The target is a Phasin domain-containing protein from Alphaproteobacteria.

Target sequence: MIDTTTIKQLVNDYGAKKLEVLVSHAETADLARANKLTNYALVGNLKGVALEAEALRISAKFLGMQRVANRATELLRLTELENKGQAFLNCQAIANLVATEINQDFKAVYEAVSI

Starting minibinder sequence: MDDDDRRRRRRRRTGLIGLLYYILLYAISVDDDPVRSAIELLREFLDDDDFEEVVSAADAAAAAAS

Co-folded model of the target and the binder:
């Protein structure tokens, strides 16, 4: 569930070959960051959650992975709440969704670049 | 090129710079791979001015974290 218009524009701007290389590097970094995100959320390290979420938000927005970008934005909001206890469990749930969704969305990105 | 196209290109460049910055930061953090492949990626996408800006920012962030 990605914004294919974004991918079409990126292919037009950079070419499919260069874009595939960029996406490959982004995927490697983002999958590692998603894993870190879940671990930081699990232990309640909200600063760690915010750091990884910001990186994921930037990448996801650029690549048209809108649901991941929206999740990362929500994580950033939660890490800024005064009531840290309330944010803790919500961050865990959202981090787990990001880890699943980002894998699926990168597959869609590769498919969109290929067309 | 009109003003709308110029604004769209600027937003796209800003997004690209951000993505490449975080790719480079990740490469630095893992220390298992040479940073060289991330640098080569930056060279493929960025002109000299943008390249220096991103590398400088990543270096500063890495120094602050140490």
């Amino acid at each position: 569930m990605i914004d294919t218009t974004t991918i079409k524009q990126l292919v037009n701007d950079y070419g499919a070959k260069k874009l595939e290389v960029l996406v490959s590097h982004a995927e490697t970094a983002d999958l590692a960051r998603a894993n870190k995100l879940t671990n930081y959320a699990l232990v309640g390290n909200l600063k760690g959650v915010a750091l990884e979420a910001e990186a994921l938000r930037i990448s996801a927005k650029f690549l048209g992975m809108q649901r991941v970008a929206n999740r990362a934005t929500e994580l950033l909001r939660l890490t800024e709440l005064e009531n840290k206890g309330q944010a803790f469990l919500n961050c865990q749930a959202i981090a787990n969704l990001v880890a699943t969704e980002i894998n699926q969305d990168f597959k869609a990105v590769y498919e969109a670049v290929s067309i | 090129m009109d003003d709308d196209d110029r604004r769209r290109r600027r937003r796209r460049r800003t997004g690209l710079i951000g993505l490449l910055y975080y790719i480079l930061l990740y490469a630095i953090s893992v220390d298992d791979d040479p940073v060289r492949s991330a640098i080569e990626l930056l060279r493929e996408f960025l002109d000299d001015d943008d390249f220096e800006e991103v590398v400088s920012a990543a270096d500063a962030a890495a120094a602050a974290a140490s």

Every structure and every shift in binding described here comes from prediction, not experiment.

What happens when the binder's first helix takes the mutations L25K and Y26N? The modelled interface deteriorates. Binder Tyr26 lies against target Thr28, Ala29 and Ala32, whereas asparagine keeps only Ala29. Position 25 stays peripheral, and binder Tyr22 loses its backbone hydrogen bond to target Arg33. The starting design remains the template.

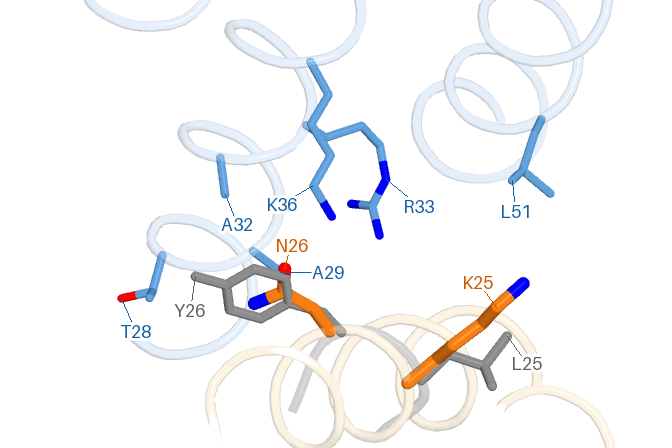
Y26N and L25K near target Ala29, Arg33 and Leu51, with old side chains gray, new ones orange and target residues blue. Each close-up shows one of several predicted models, with close polar atoms joined by dashes; some don't hold up in repeat predictions, and the text doesn't count them.

How do Y22F and, on the second helix, F45L fare? The calculation strongly disfavors them. In the template, Tyr22 meets target Glu54, Ala55 and Ile58, while Phe45 covers target Tyr14, Lys18 and Leu22. This candidate cannot be placed reliably, so there are no new contacts to explain why.

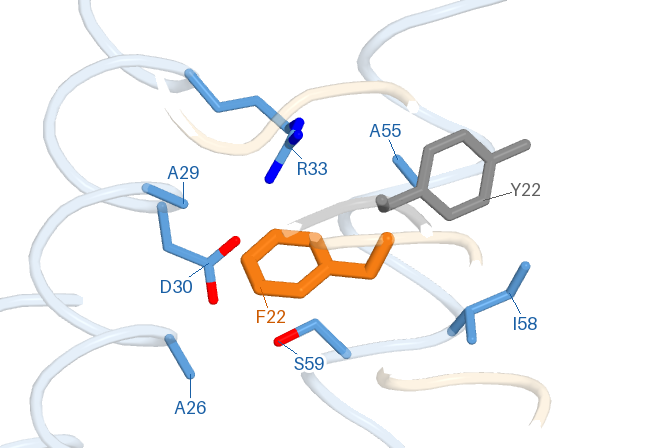
Y22F beside target Arg33, Ala55 and Ile58.

What if Y22F comes with R12Y, Y26E and S37T? This candidate is disfavored. Binder Phe22 keeps tyrosine's contacts, Thr37 changes little, and Tyr12 trades a salt bridge to target Asp13 for a hydrogen bond and broader packing. Binder Glu26 pairs with target Lys36 but also approaches target Glu52, where repulsion may offset the gains.

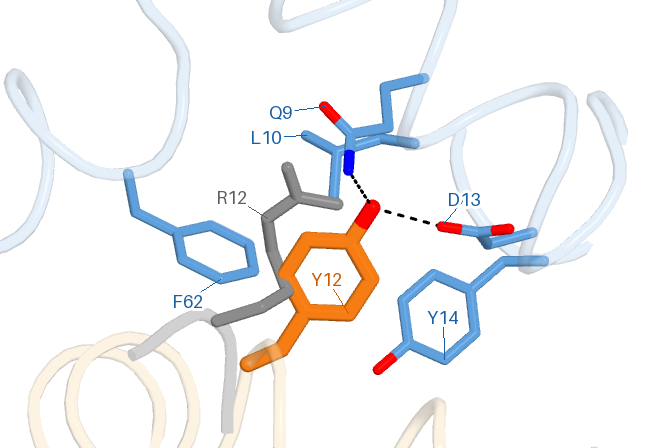
R12Y among target Gln9, Asp13, Tyr14 and Phe62.

Where do Y26H and E44S lead? The modelled interface improves, and this candidate becomes the template. Binder His26 retains only target Ala29 among tyrosine's partners, and Ser44 preserves the backbone hydrogen bond to target Lys18. These contacts do not explain the gain, and neither mutation can claim it alone.

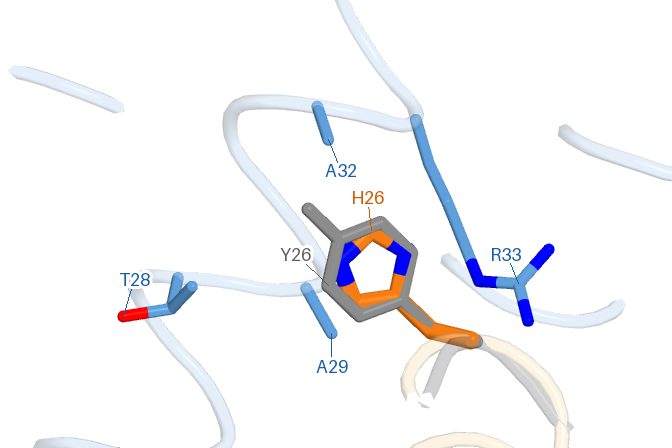
Y26H facing target Thr28, Ala29 and Ala32.

What do two phenylalanines, L25F and A38F, bring? A large deterioration of the modelled interface. Binder Phe38 rests on target His25, which alanine only grazes, while Phe25 stays at the margin. Elsewhere, binder Arg12 loses its hydrogen bond to target Gln9, and binder Leu19 leaves target Ala26, so the added bulk may disturb the fit.

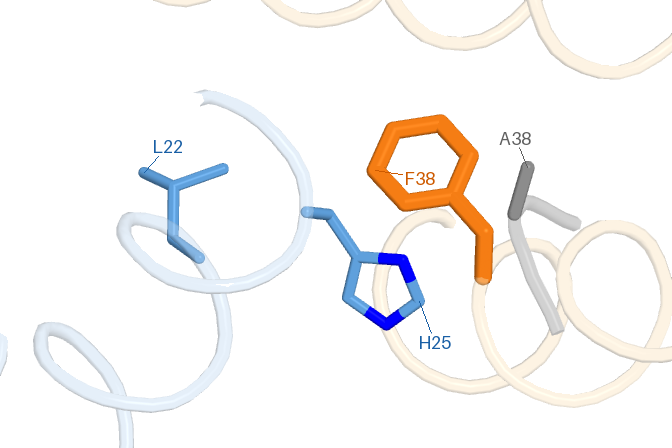
A38F next to target Leu22 and His25.

How does the template respond to Y22G with the reversal H26Y? The calculation disfavors the pair. Binder Tyr26 regains target Thr28 and Ala32. Glycine keeps the backbone bond to target Arg33 but leaves target Ala55 and Ile58 uncovered, a loss of nonpolar contact that plausibly contributes.

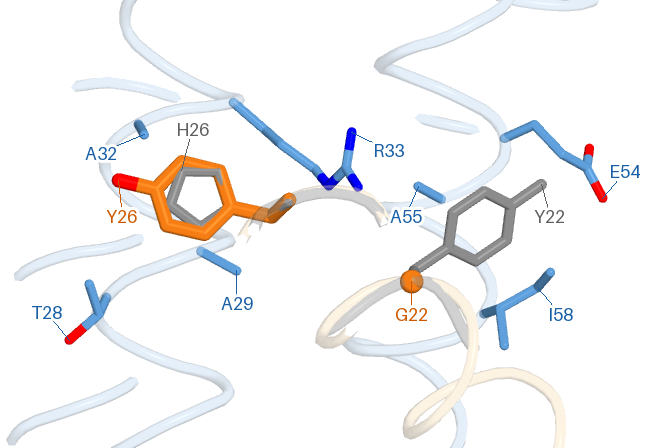
H26Y and Y22G with target Thr28, Ala32, Ala55 and Ile58.

And what about L19Y with S37Y? They are heavily disfavored, and no dependable binding arrangement emerges. The template's Leu19 nestles among target Leu22, Ala26, Ser59 and Phe62, and its Ser37 hydrogen-bonds to target His25. Tyrosine may be too large for either place.

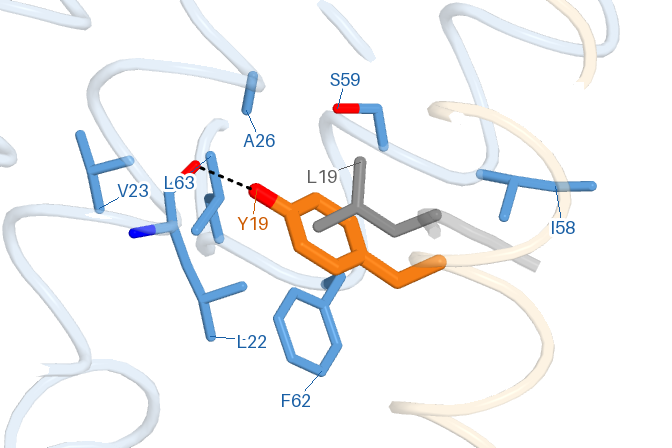
L19Y amid target Leu22, Ala26, Ser59 and Phe62.

What follows from combining G15M, Y22D, S29R and F45L? The modelled interface deteriorates sharply. Binder Met15 gains contact with target Lys61 and Phe62, but Arg29 finds no lasting partner. Binder Asp22 gives up target Ile58 and the bond to Arg33, and binder Leu45 no longer reaches target Lys18. A charge against a nonpolar patch and the missing ring could both be costly.

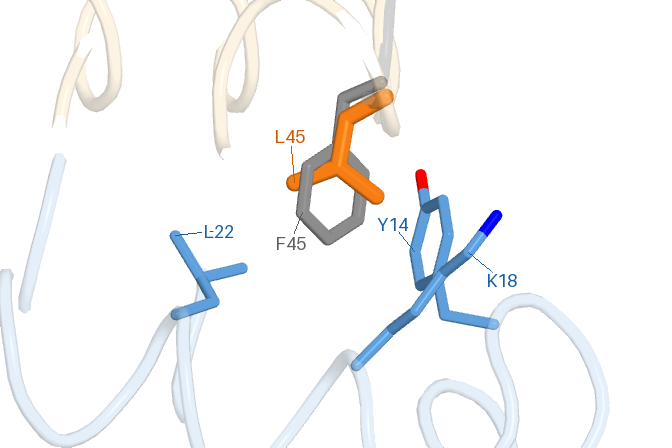
F45L opposite target Tyr14, Lys18 and Leu22.

What does the calculation make of R12I, Y22V, R36E and E52D? It favors them, and all four enter the template. Binder Val22 keeps the contacts with target Arg33, Ala55 and Ile58, suggesting that a small hydrophobic side chain suffices there. Binder Ile12 leans on target Gln9, giving up arginine's hydrogen bond to it and the salt bridge to target Asp13. Positions 36 and 52 hold no target residue, and the source of the gain is unresolved.

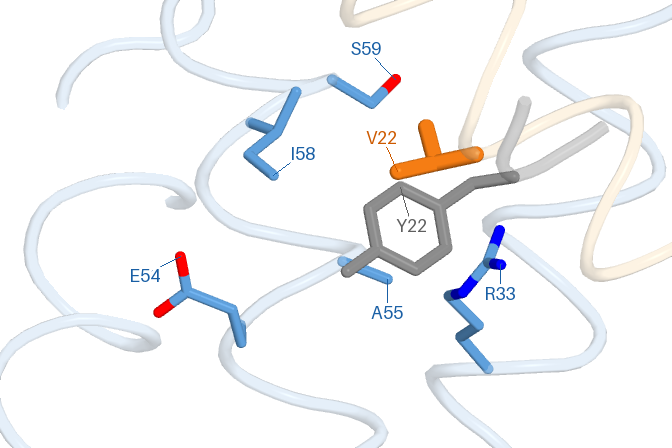
Y22V alongside target Arg33, Ala55 and Ile58.

How does A38F behave when paired with S37A? The candidate is disfavored. Binder Phe38 again settles against target His25, but Ala37 lacks the hydroxyl that hydrogen-bonds to that histidine. The new packing may be a poor exchange for this polar link.

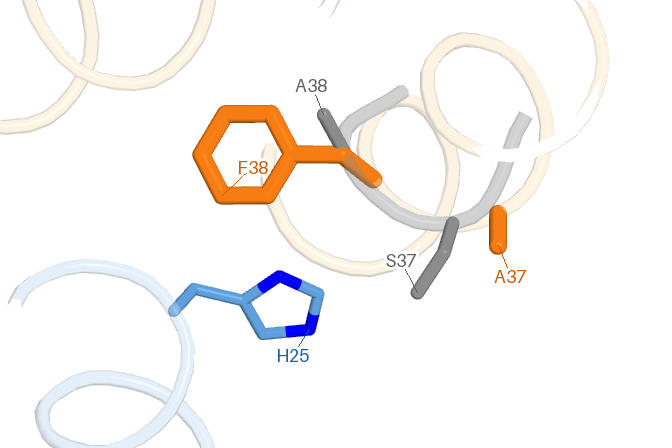
A38F and S37A around target His25.

What comes of P34A in the second helix and A65R in the third? The modelled interface improves, and both are carried forward. Binder Arg65 reaches target Leu51, perhaps through its hydrocarbon stem, where alanine has no steady partner. Position 34 stays out of contact, although replacing proline might affect its helix. Either mutation could be responsible.

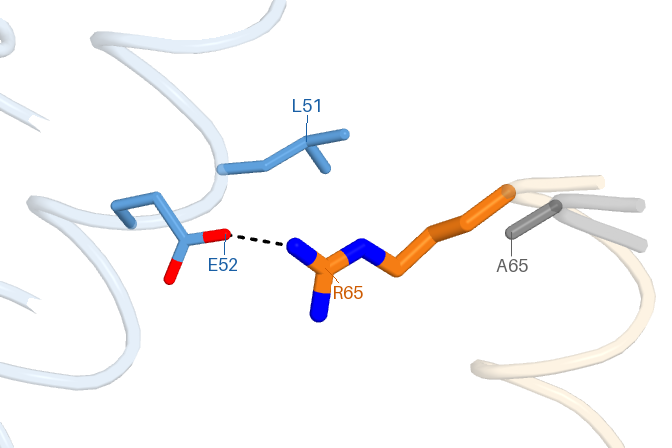
A65R near target Leu51 and Glu52.

What is the effect of R10E, D47N, E53D and S56R? Predicted binding is essentially unchanged, so the template stays. None of these binder positions engages the target consistently before or after, which probably explains why even a charge reversal passes unnoticed.

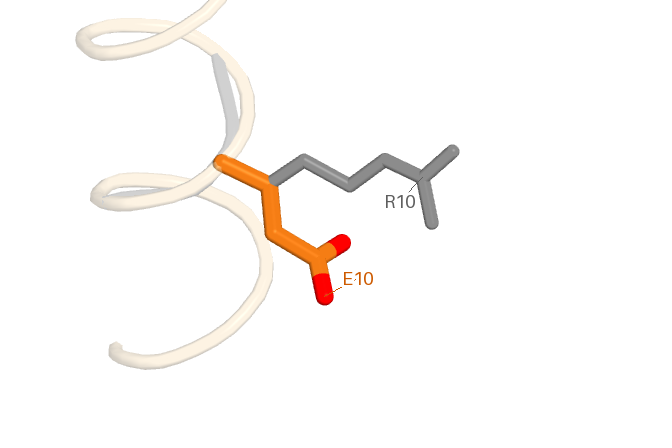
R10E, with no target residue near enough to draw.

How do I12P and L20E play out in the first helix? The calculation disfavors them by a wide margin. Binder Pro12 abandons target Gln9 and Leu10, while Glu20, replacing a marginal leucine, hydrogen-bonds to target Tyr14. The binder shifts and makes some new contacts, but its Leu16 loses target Tyr14 and Phe62, and its Val22 loses the bond to target Arg33. Proline may distort the helix, or the new charge may displace it.

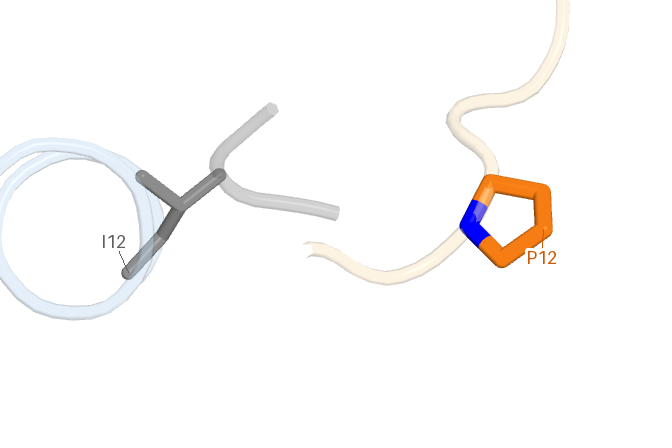
I12P, with the old binder overlaid on the new pose and no target residue within drawing range.

What do V22L and F45M do? The modelled interface holds about level, and neither is adopted. Binder Leu22 keeps valine's partners. Binder Met45 spans target Tyr14, Lys18 and Leu22 as phenylalanine does, adding a backbone hydrogen bond to that tyrosine. Reach may therefore matter more than aromaticity here.

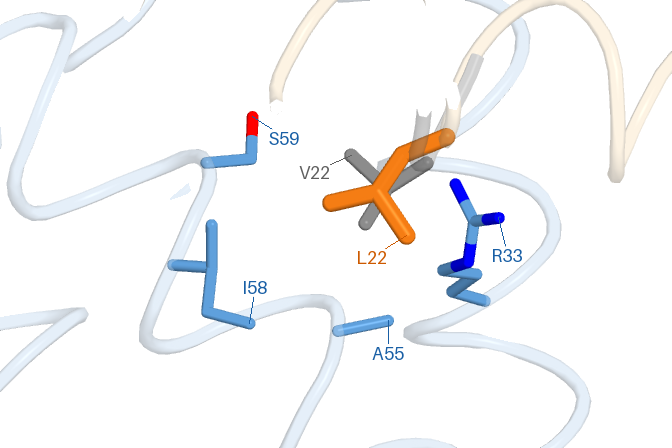
V22L by target Arg33, Ala55 and Ile58.

And if V22I arrives with I23K? The pair is strongly disfavored, leaving the binder without a trustworthy placement. Isoleucine resembles the valine and leucine tolerated at position 22, so suspicion falls on binder Lys23, which puts a charge where isoleucine lies against target His25 and Ala26. It is not tested alone, however.

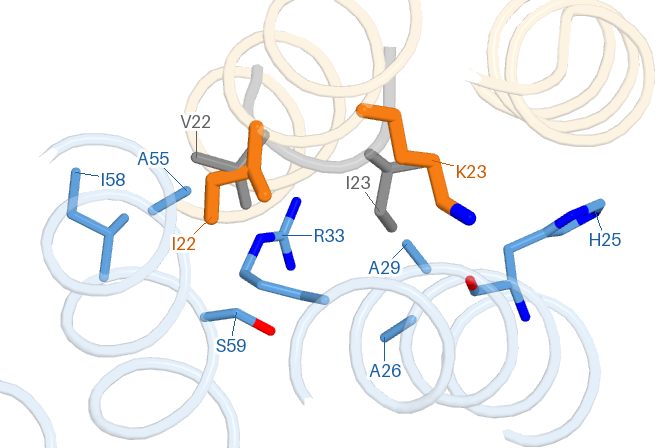
V22I and I23K with target His25, Ala26, Ala55 and Ile58.

What results from L16Y, I23L, F45Y and R65M? The calculation heavily disfavors this candidate and settles on no convincing complex. The template's Leu16 and Phe45 share target Tyr14 and Leu22, so two tyrosines might crowd that surface or bury unpaired hydroxyls. The changes facing target His25, Ala26 and Leu51 could also contribute.

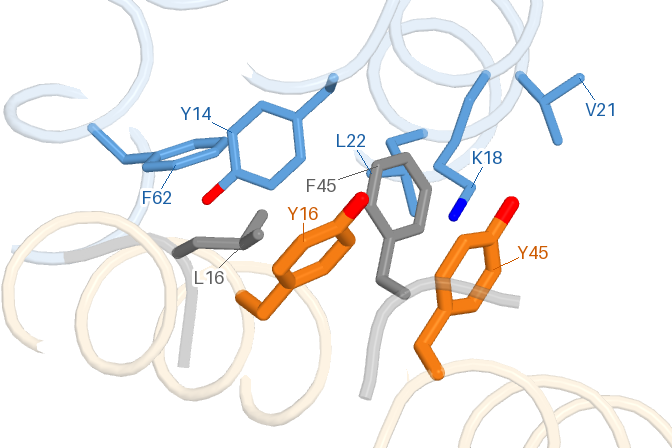
L16Y and F45Y against target Tyr14, Lys18, Leu22 and Phe62.

The best design overall is thus the template carrying R12I, Y22V, Y26H, P34A, R36E, E44S, E52D and A65R. The calculation strongly favors it over the start and predicts its interface with confidence.

Final sequence: MDDDDRRRRRRIRTGLIGLLYVILLHAISVDDDAVESAIELLRSFLDDDDFDEVVSAADAAAAARS

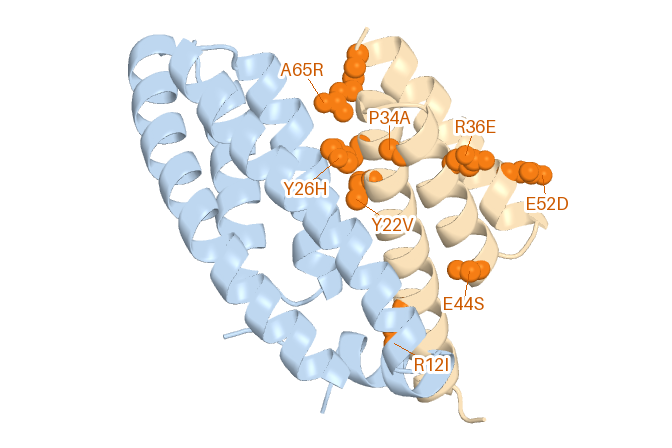
The final complex, with the target pale blue, the binder pale orange and side chains that differ from the start as orange spheres.

So what does this target want from a binder? The predictions favor a largely hydrophobic face across two helices. Binder Leu16, Leu19, Leu41 and Phe45 surround target Leu22 and between them reach target Tyr14, Lys18, Val21 and Phe62, while binder Ile23 covers target His25 and Ala26. Valine or leucine at position 22 suits target Ala55 and Ile58, and methionine appears acceptable at 45.

Around this core, the favored binder has Ile12 on target Gln9 and Leu10, His26 on target Ala29 and Arg65 on target Leu51. Its Ser37 hydrogen-bonds to target His25, and its Ser44 keeps a backbone bond to target Lys18.

The predictions disfavor candidates with charges at binder positions 20, 22 or 23, glycine at 22, proline at 12, leucine at 45, phenylalanine at 38, or tyrosine at 16, 19, 37 or 45. Since each came with other mutations, these warnings are inferences, but together they argue for preserving a close nonpolar fit over simply adding contacts.